# Antibody Fv substitutions against a peptidase C39 domain-containing protein

The target is a peptidase C39 domain-containing protein from unclassified Candidatus Peregrinibacteria.

Target sequence, possibly a single domain: MDRLPVRSSAQTENWLCGPMGLKMVMQYLGKRSHERKIARLARATQEYGTTGEGLIFAAKQYGFHEAHIRDHSTIDDIRTFIHNRRMPVIVDYWSGDDGHYSVVTGIDDEDDENIHFQDPALGHECSWPINDFLRNWFDFETPYLVNKEDIILQRMIVLQNHITQTRTDIQKTLS

Starting Fv, numbered sequentially along each chain (H: heavy, L: light): VH: QVQLQESGPGLVAPSQSLSITCTVSGFSLTRYAINWVRQPPGKGLEWLGMIIGIELTFYNSALKSRLSISKDNSKSQVFLKMNSLHTDDTARYYCARGSRKGKGYWGQGTTLTVSS VL: DIVLTQSPASLSASVGETVTITCRASGNLFFLVAWYQQKQGKSPQLLVYYAKNLVDGVPSRFSGSGSGTQYSLKINSLQPEDFGSYYCQHRGLIERTFGGGTKLEIK

Here is the predicted structure of the unmutated complex.
């Protein structure tokens, strides 16, 4: 399966994976943006990183009025956005010691294969087995990691539902 | 100032149980994963397990039948319990905080000797 | 489960030399690799996380690299304070395996 052509970018600080993920999706959609401005709009901090709500606020300030959070998402939801809608999504997942944001650019057809990311912490593409990703597809609300209700389960962040709003040069292929 | 300090019994007989406490300060225990690692004398590091969030725990598969990790967020304490001790469990035991920024914080460790 | 094989087990080198320590895994680590330095009698200290990212304050003569099943730590222009033991670690969610270690001795 072809991957969506999201250009890689590396986060400039270890707490900026959310803003950089958002920058990469906006760039794919034809919107110029800057990691530092996104971080300010999203109220990112060195201690707590960036909330999903902060990313949505920042995306809306850039004109993505349909931007929204989807919790309890499924692998099939990812396939719908990637395959059917050609729309990269940001996923919030546990990357060993901490929560992390990456941009999904592809997902293989078979469930025992891979999901593909542009990872802001690496500054390049990487892949995980779908089952390993699914087992890690959680994070915690900060600073309130004291209750089950603080668990963020299977969250993805969507800037828009279809590729028609922000980049007319993506083109009416109406030849 | 971020600190972690391990405390334990020092000397324990075989077949008994171990309880080691990691007391933390300078950060919220609810925000970070805490890992347990041990090092037998003259040997390498061995990961024992970790606790994340409310009480999501993961254990070294070779040891998991004997291990239990828990915490008390209000007391800023993490507990390592190990059953059915063997002389091979003699080691220095560390607790360590995972880090969003890559910087790691380790306690100084506490030595456990398992001997008759 | 993932097995890490670290090589060499021990190494002697002179100040100013460049050394490379290798960590080979029985399966793909997906860049979830850390490198630690441990000086005798001290707790381990993290040098590198996520395969190639240096911890703040670690000298730039240290570098991490690799992908898939093989990762390396390189120390350029070795200094006297660099001797000690080095460990790689797979930082998986379910299990976190250390390599067997490399003792680096200064000639």
């Amino acid at each position: 399966m072809d991957r969506l052509p999201v250009r890689s970018s590396a986060q400039t600080e270890n707490w900026l994976c959310g803003p950089m993920g958002l920058k990469m999706v906006m760039q794919y959609l034809g919107k110029r943006s800057h990691e530092r401005k996104i971080a300010r709009l999203a109220r990112a901090t060195q201690e707590y990183g960036t909330t999903g709500e902060g990313l949505i606020f920042a995306a809306k300030q850039y004109g993505f009025h349909e931007a929204h959070i989807r919790d309890h998402s499924t692998i099939d939801d990812i396939r719908t956005f990637i395959h059917n809608r050609r729309m990269p999504v940001i996923v919030d997942y546990w990357s060993g010691d901490d929560g992390h944001y990456s941009v999904v650019t592809g997902i293989d057809d078979e469930d025992d294969e891979n999901i593909h990311f542009q990872d802001p912490a690496l500054g390049h593409e990487c892949s995980w087995p779908i089952n390993d990703f699914l087992r890690n597809w959680f994070d915690f609300e900060t600073p309130y990691l004291v209750n089950k209700e603080d668990i963020i389960l299977q969250r993805m962040i969507v800037l828009q539902n279809h590729i028609t709003q922000t980049r007319t040069d993506i083109q009416k292929t109406l030849s | 100032q971020v600190q972690l300090q391990e405390s334990g019994p020092g000397l324990v007989a075989p077949s008994q149980s171990l309880s080691i406490t990691c007391t933390v300060s300078g950060f919220s225990l609810t925000r970070y994963a805490i890992n347990w690692v041990r090092q037998p004398p003259g040997k390498g590091l061995e990961w024992l397990g970790m606790i994340i969030g409310i009480e999501l725990t993961f254990y070294n598969s070779a040891l998991k039948s004997r291990l239990s990790i828990s915490k008390d967020n209000s007391k800023s304490q993490v507990f390592l319990k190990m059953n059915s001790l063997h002389t091979d469990d003699t080691a220095r035991y560390y607790c360590a905080r995972g880090s969003r920024k890559g910087k790691g914080y380790w306690g100084q460790g506490t030595t456990l000797t398992v001997s008759s | 489960d993932i097995v890490l094989t670290q090589s060499p087990a021990s190494l002697s080198a002179s100040v100013g030399e460049t050394v490379t320590i290798t960590c080979r895994a029985s399966g793909n680590l997906f860049f979830l690799v850390a490198w630690y330095q441990q000086k005798q009698g001290k707790s381990p200290q993290l040098l590198v996380y996520y395969a190639k990212n240096l911890v703040d304050g670690v000298p730039s003569r240290f570098s991490g690299s690799g992908s898939g099943t093989q990762y390396s730590l390189k120390i350029n222009s070795l200094q006297p304070e660099d001797f000690g033991s080095y460990y790689c670690q797979h930082r998986g969610l379910i299990e976190r395996t250390f390599g067997g270690g490399t003792k680096l001795e200064i000639k």

Every structure and binding effect described here is predicted by computation rather than measured.

## H:S99K

Following H:S99K, the complex with the target is predicted to be about equally stable. H:Ser99, in CDR-H3, only grazes target Asp97. Lysine reaches toward target Glu47, Asp97 and Asp98, which sounds like a good charge match, but it merely brushes them and forms no salt bridge. A flexible cation near an acidic patch probably gains little unless it settles against a partner. The starting design remains the current lead.

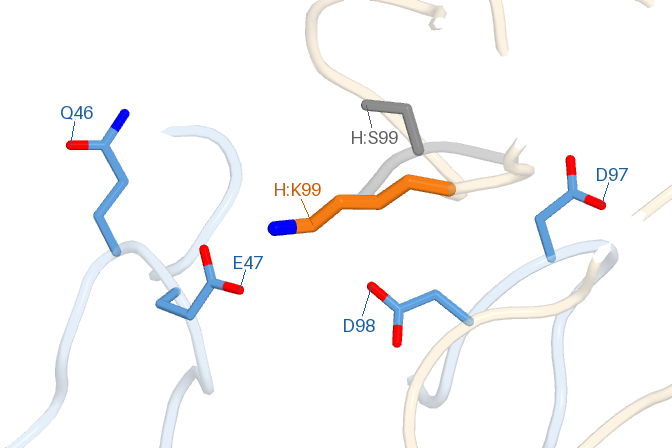
H:S99K near target Glu47, Asp97 and Asp98, with the old side chain in gray, the new one in orange and target residues in blue. Throughout, dashed lines are the polar contacts of just the one model drawn; the text goes by what most predictions agree on, which may be fewer bonds.

## L:F31W

The predicted interaction between the target and the L:F31W variant suffers. L:Phe31, in CDR-L1, rests against target Leu122, His124 and Cys126. With tryptophan there is no reliable model of the complex, so its contacts are unknown. One plausible reading is that this patch accommodates a phenyl ring but not the larger indole. Phenylalanine stays.

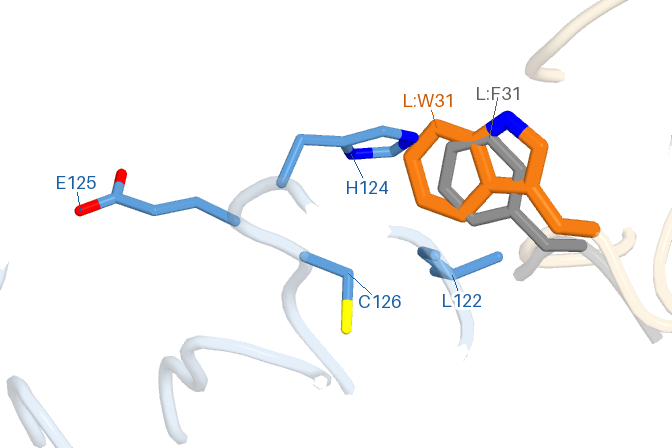
L:F31W beside target Leu122, His124 and Cys126.

## H:G53T

The H:G53T variant is predicted to bind the target far worse. H:Gly53, in CDR-H2, makes only glancing contact with target Phe140 and Leu145, and the threonine variant cannot be placed with confidence. Glycine permits close backbone approaches and conformations that a beta-branched residue resists, and either could matter here. A residue with little contact is not necessarily free to change, and glycine is kept.

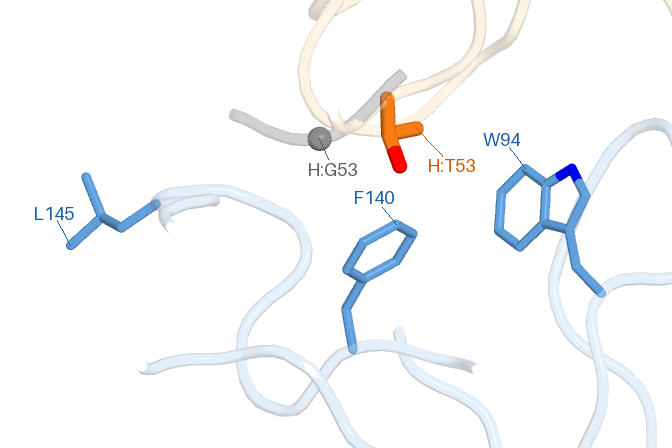
H:G53T with target Trp94, Phe140 and Leu145.

## H:G98Y

The computed effect of H:G98Y on binding is unfavorable. H:Gly98 sits at the start of CDR-H3, just within reach of target Asp97. Tyrosine leaves the binding pose uncertain, so there are no new contacts to interpret. The ring may be too bulky for the base of this loop. The starting design is still the current lead.

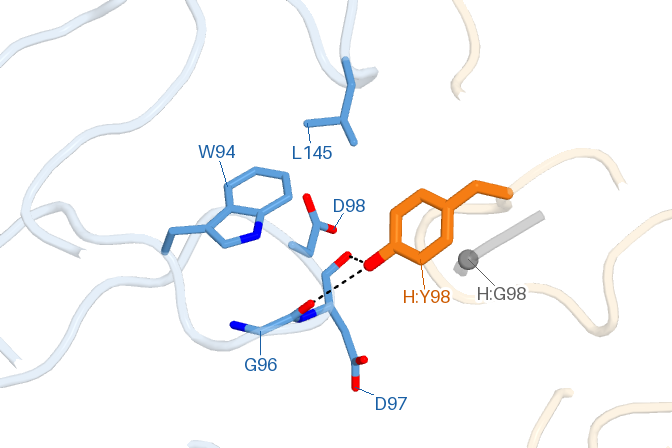
H:G98Y near target Gly96, Asp97 and Asp98.

## H:A33L + H:K101F

Following H:A33L + H:K101F, the complex is predicted to be more stable. In CDR-H1, H:Ala33 hardly reaches target Asp97, whereas leucine packs against it. In CDR-H3, H:Lys101 contacts only target Asn14, through packing and a backbone hydrogen bond. Phenylalanine keeps both, adds a backbone hydrogen bond to target Asp98, and spreads over target Trp15, Glu47, Tyr48 and Gly49. Elsewhere, H:Ile52 loses its contact with target Trp94.

Both new side chains plausibly bury more surface, but they arrive together, so this variant cannot apportion the credit. Both are carried into the new lead.

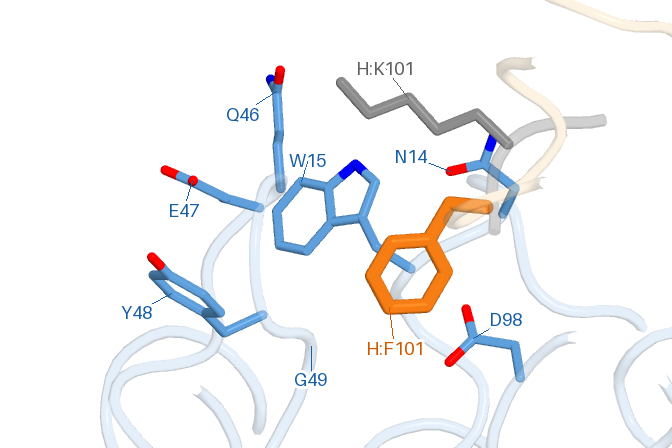
H:K101F among target Asn14, Trp15, Glu47, Tyr48, Gly49 and Asp98.

## H:F101G

The predicted interaction between the target and the H:F101G variant is essentially unaffected. Glycine gives up all of the ring's packing and the hydrogen bond to target Asp98, retaining only the backbone bond to target Asn14. L:Asp56 also ends up near the like-charged target Glu13.

The contacts do not explain why this costs so little. The result suggests that the ring is less important than it looks, and that H:Leu33 may contribute to the preceding gain, although leucine is not tested alone. The current lead keeps H:Phe101.

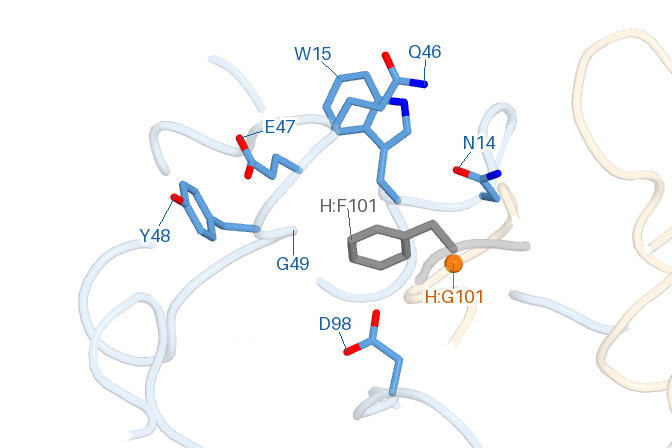
H:F101G with target Asn14, Trp15, Tyr48 and Asp98.

## H:R100Y

The H:R100Y variant is predicted to bind the target worse. H:Arg100, in CDR-H3, forms a salt bridge with target Asp98. Tyrosine packs against that aspartate but offers no countercharge. Elsewhere, L:Leu93 gains contact with target Trp94 and H:Ile54 loses contact with target Asn147. The missing ion pair is the likeliest cause of the decline, and arginine stays.

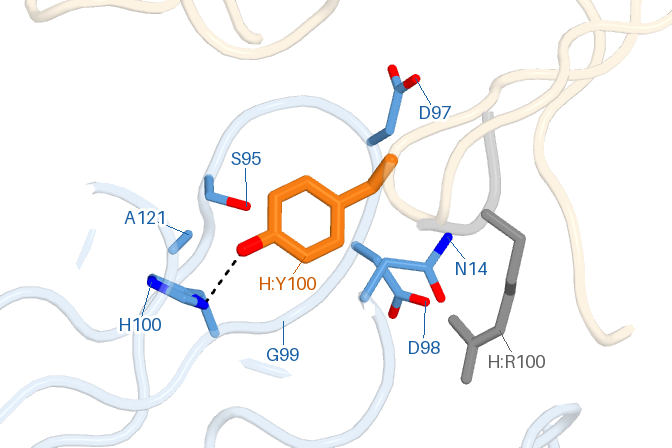
H:R100Y near target Asp97, Asp98 and His100, with the old binder laid onto the new pose.

## L:N53V

For L:N53V, the computed effect on binding is favorable. In the current lead, L:Asn53 of CDR-L2 only skims target Ala121, and valine makes similarly light contact with target Ala121 and Asn14. The clearer change is in the other chain, where H:Arg100 gains a hydrogen bond to the backbone of target Glu47 and packs against target Tyr48.

A small nonpolar residue is a reasonable neighbor for alanine, but the local contacts hardly account for the gain, which may be indirect. L:Val53 joins the current lead.

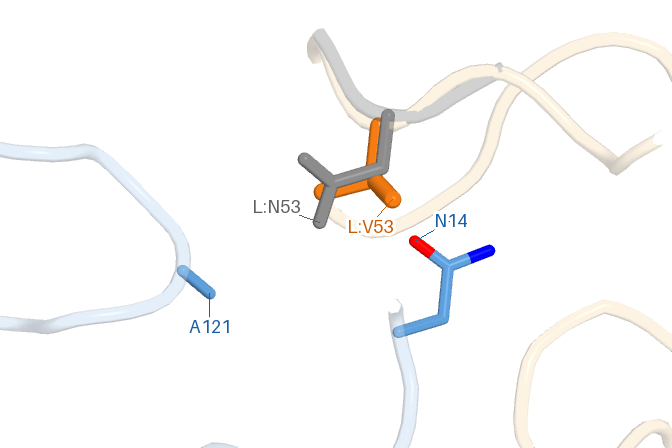
L:N53V beside target Asn14 and Ala121.

## H:I54D

Following H:I54D, the modelled complex is more stable. Isoleucine and aspartate at this CDR-H2 position both pack against target Val146, while H:Arg100 loses hydrogen bonds to the backbone of target Glu47 and Tyr48. Nothing in those contacts explains an improvement. Aspartate often suits tight turns and exposed sites, so a benefit to the loop itself is possible, though speculative. H:Asp54 is carried forward.

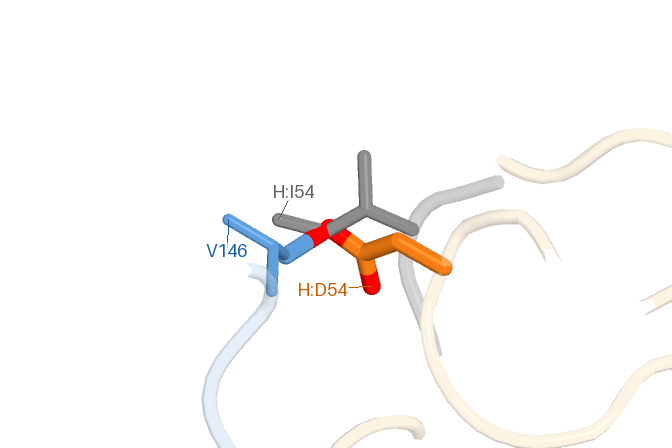
H:I54D next to target Val146.

## L:F30N

The predicted interaction between the target and the L:F30N variant benefits. L:Phe30, in CDR-L1, lies against target Trp128, Pro129 and Asp132. Asparagine gives up the proline contact, keeps the tryptophan contact and hydrogen bonds to Asp132. H:Thr30 also gains packing against target Val146.

The amide probably suits this spot because it gives the carboxylate a hydrogen bond donor in place of a nonpolar ring. This variant becomes the current lead.

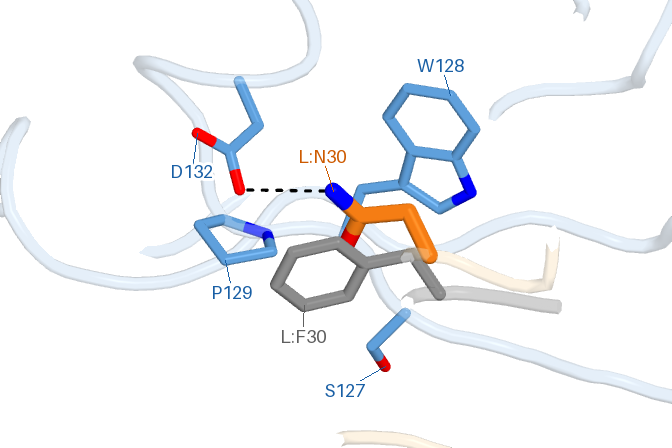
L:F30N with target Trp128, Pro129 and Asp132.

## L:N30H + L:L32F

The L:N30H + L:L32F variant is predicted to bind the target worse. Histidine preserves the hydrogen bond to target Asp132 and the contact with Trp128, and adds packing on Pro129 and Asp132. L:Leu32 lies against target Ser95 and Trp128, and phenylalanine extends that to Asn136. In addition, H:Arg31 reaches target Pro143 and L:Tyr50 hydrogen bonds to target Tyr93.

The design thus fares worse while touching more of the target. Two larger side chains may strain CDR-L1, but the contacts do not show this, and neither substitution can be singled out. Both are dropped.

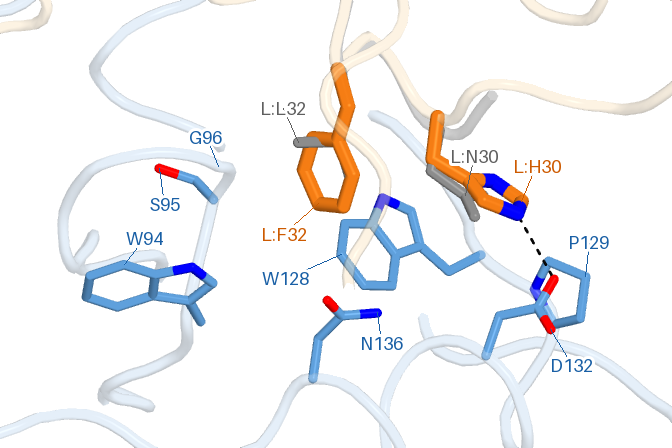
L:N30H + L:L32F around target Ser95, Trp128, Pro129, Asp132 and Asn136.

## H:F101L + L:Y50N

The computed effect of H:F101L + L:Y50N on binding is unfavorable. H:Leu101 packs only on target Trp15, with a backbone hydrogen bond to Asn14. In CDR-L2, L:Tyr50 contacts target Ser95, His100, Asp119, Ala121 and Leu122, and hydrogen bonds to Asp119. The shorter asparagine loses that bond and just brushes Ser95 and Leu122. Elsewhere, L:Phe31 gains contact with target His124.

Since even glycine is tolerated at H:101 in an earlier lead, losing the tyrosine is the more likely cause, although it is not tested separately. Neither substitution is kept.

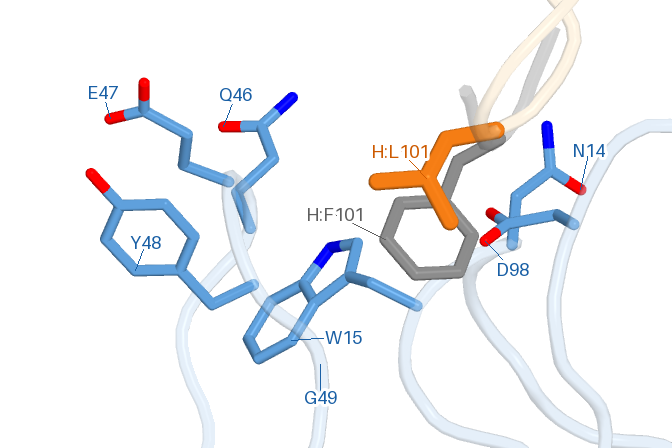
H:F101L among target Asn14, Trp15, Glu47, Tyr48 and Asp98.

## H:R31I

Following H:R31I, the predicted stability of the complex is about the same. H:Arg31, in CDR-H1, both packs against target Tyr48 and hydrogen bonds to it. Isoleucine retains only the packing, which suggests that the hydrogen bond and positive charge add little here. The current lead keeps arginine.

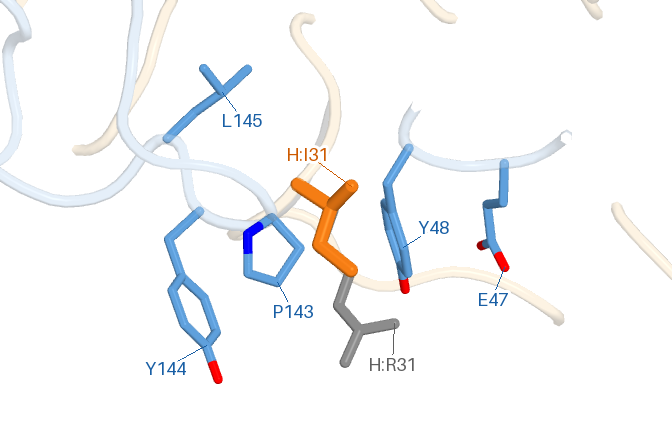
H:R31I near target Tyr48 and Pro143.

## H:G98N

In the prediction, the interaction between the target and the H:G98N variant is largely unaffected. Where glycine grazes target Asp97, asparagine packs against it and hydrogen bonds to its backbone. H:Arg31 gains contact with target Pro143, but H:Thr30 loses its packing on target Val146 and H:Arg100 its packing on target Asp98.

These changes may cancel out. Taken with the tyrosine variant, the result suggests room for a modest side chain but not a large ring. Glycine stays.

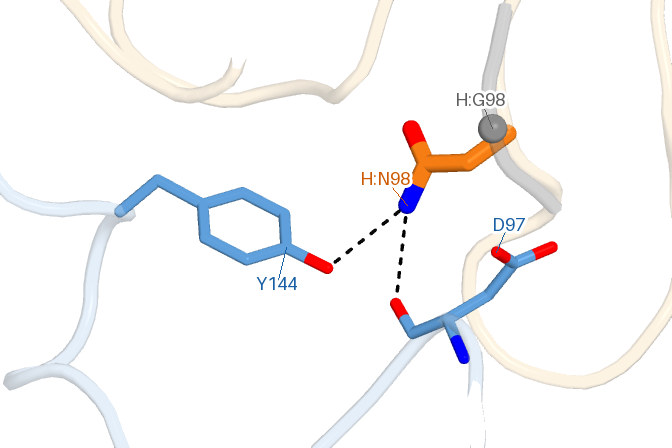
H:G98N with target Asp97 and Tyr144.

## H:R31I + L:L93I

The H:R31I + L:L93I variant is predicted to bind the target about as well as the current lead. H:Ile31 again gives up the hydrogen bond to target Tyr48, this time packing on both Tyr48 and Pro143. In CDR-L3, L:Leu93 contacts target Phe138, and isoleucine adds Arg135 and Asn136. Because H:R31I is neutral alone, the two isomers at L:93 appear roughly interchangeable. Neither substitution is adopted.

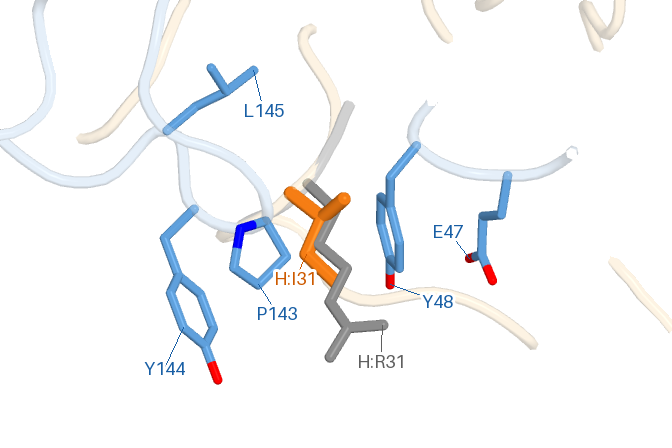
H:R31I beside target Tyr48, Pro143 and Leu145.

## The resulting design

The best design overall is the lead obtained with L:F30N, which carries H:A33L + H:I54D + H:K101F + L:F30N + L:N53V. It is predicted to bind far better than the starting Fv, with a confidently modelled interface.

Final sequence: VH: QVQLQESGPGLVAPSQSLSITCTVSGFSLTRYLINWVRQPPGKGLEWLGMIIGDELTFYNSALKSRLSISKDNSKSQVFLKMNSLHTDDTARYYCARGSRFGKGYWGQGTTLTVSS VL: DIVLTQSPASLSASVGETVTITCRASGNLNFLVAWYQQKQGKSPQLLVYYAKVLVDGVPSRFSGSGSGTQYSLKINSLQPEDFGSYYCQHRGLIERTFGGGTKLEIK

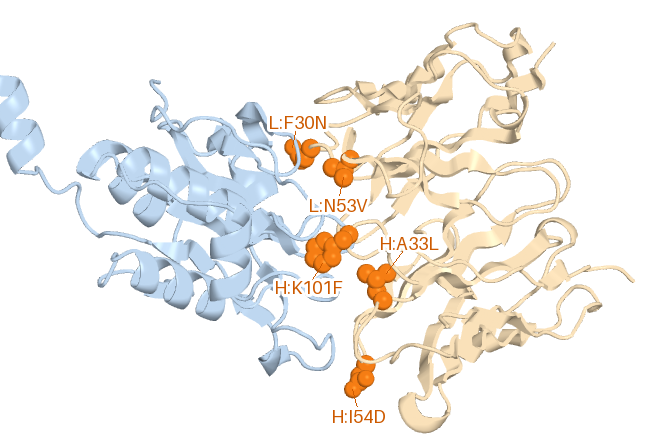
The whole final complex, with the target in pale blue, the binder in pale orange and side chains that differ from the start as orange spheres.

## What this target wants from a binder

The predictions favor well-placed partners for the target's aspartates. H:Arg100 forms a salt bridge with target Asp98, while L:Arg91 and L:Arg96, neither of them varied, pair with target Asp97. L:Tyr50 supplies broad packing and a hydrogen bond to target Asp119. At L:30, asparagine is preferred to phenylalanine opposite target Asp132.

Around these polar contacts, the models favor moderately sized nonpolar side chains: L:Phe31 on target Leu122 and Cys126, L:Leu32 on Trp128, L:Val53 on Ala121, and leucine or isoleucine at L:93 on Phe138. Glycine is favored at H:53, where the final model shows a backbone-to-backbone hydrogen bond with target Leu145. H:Leu33 and H:Phe101 help as a pair, and H:Asp54 helps without an evident contact to explain it.

Positions H:31, H:99 and H:101 tolerate the single substitutions tried. The predictions argue against threonine at H:53, a large ring at H:98, tryptophan at L:31, removing the charge at H:100, enlarging L:30 and L:32 together and, less certainly, shortening L:Tyr50. On this surface they favor side chains that fit and complement their neighbors over those that simply touch more residues.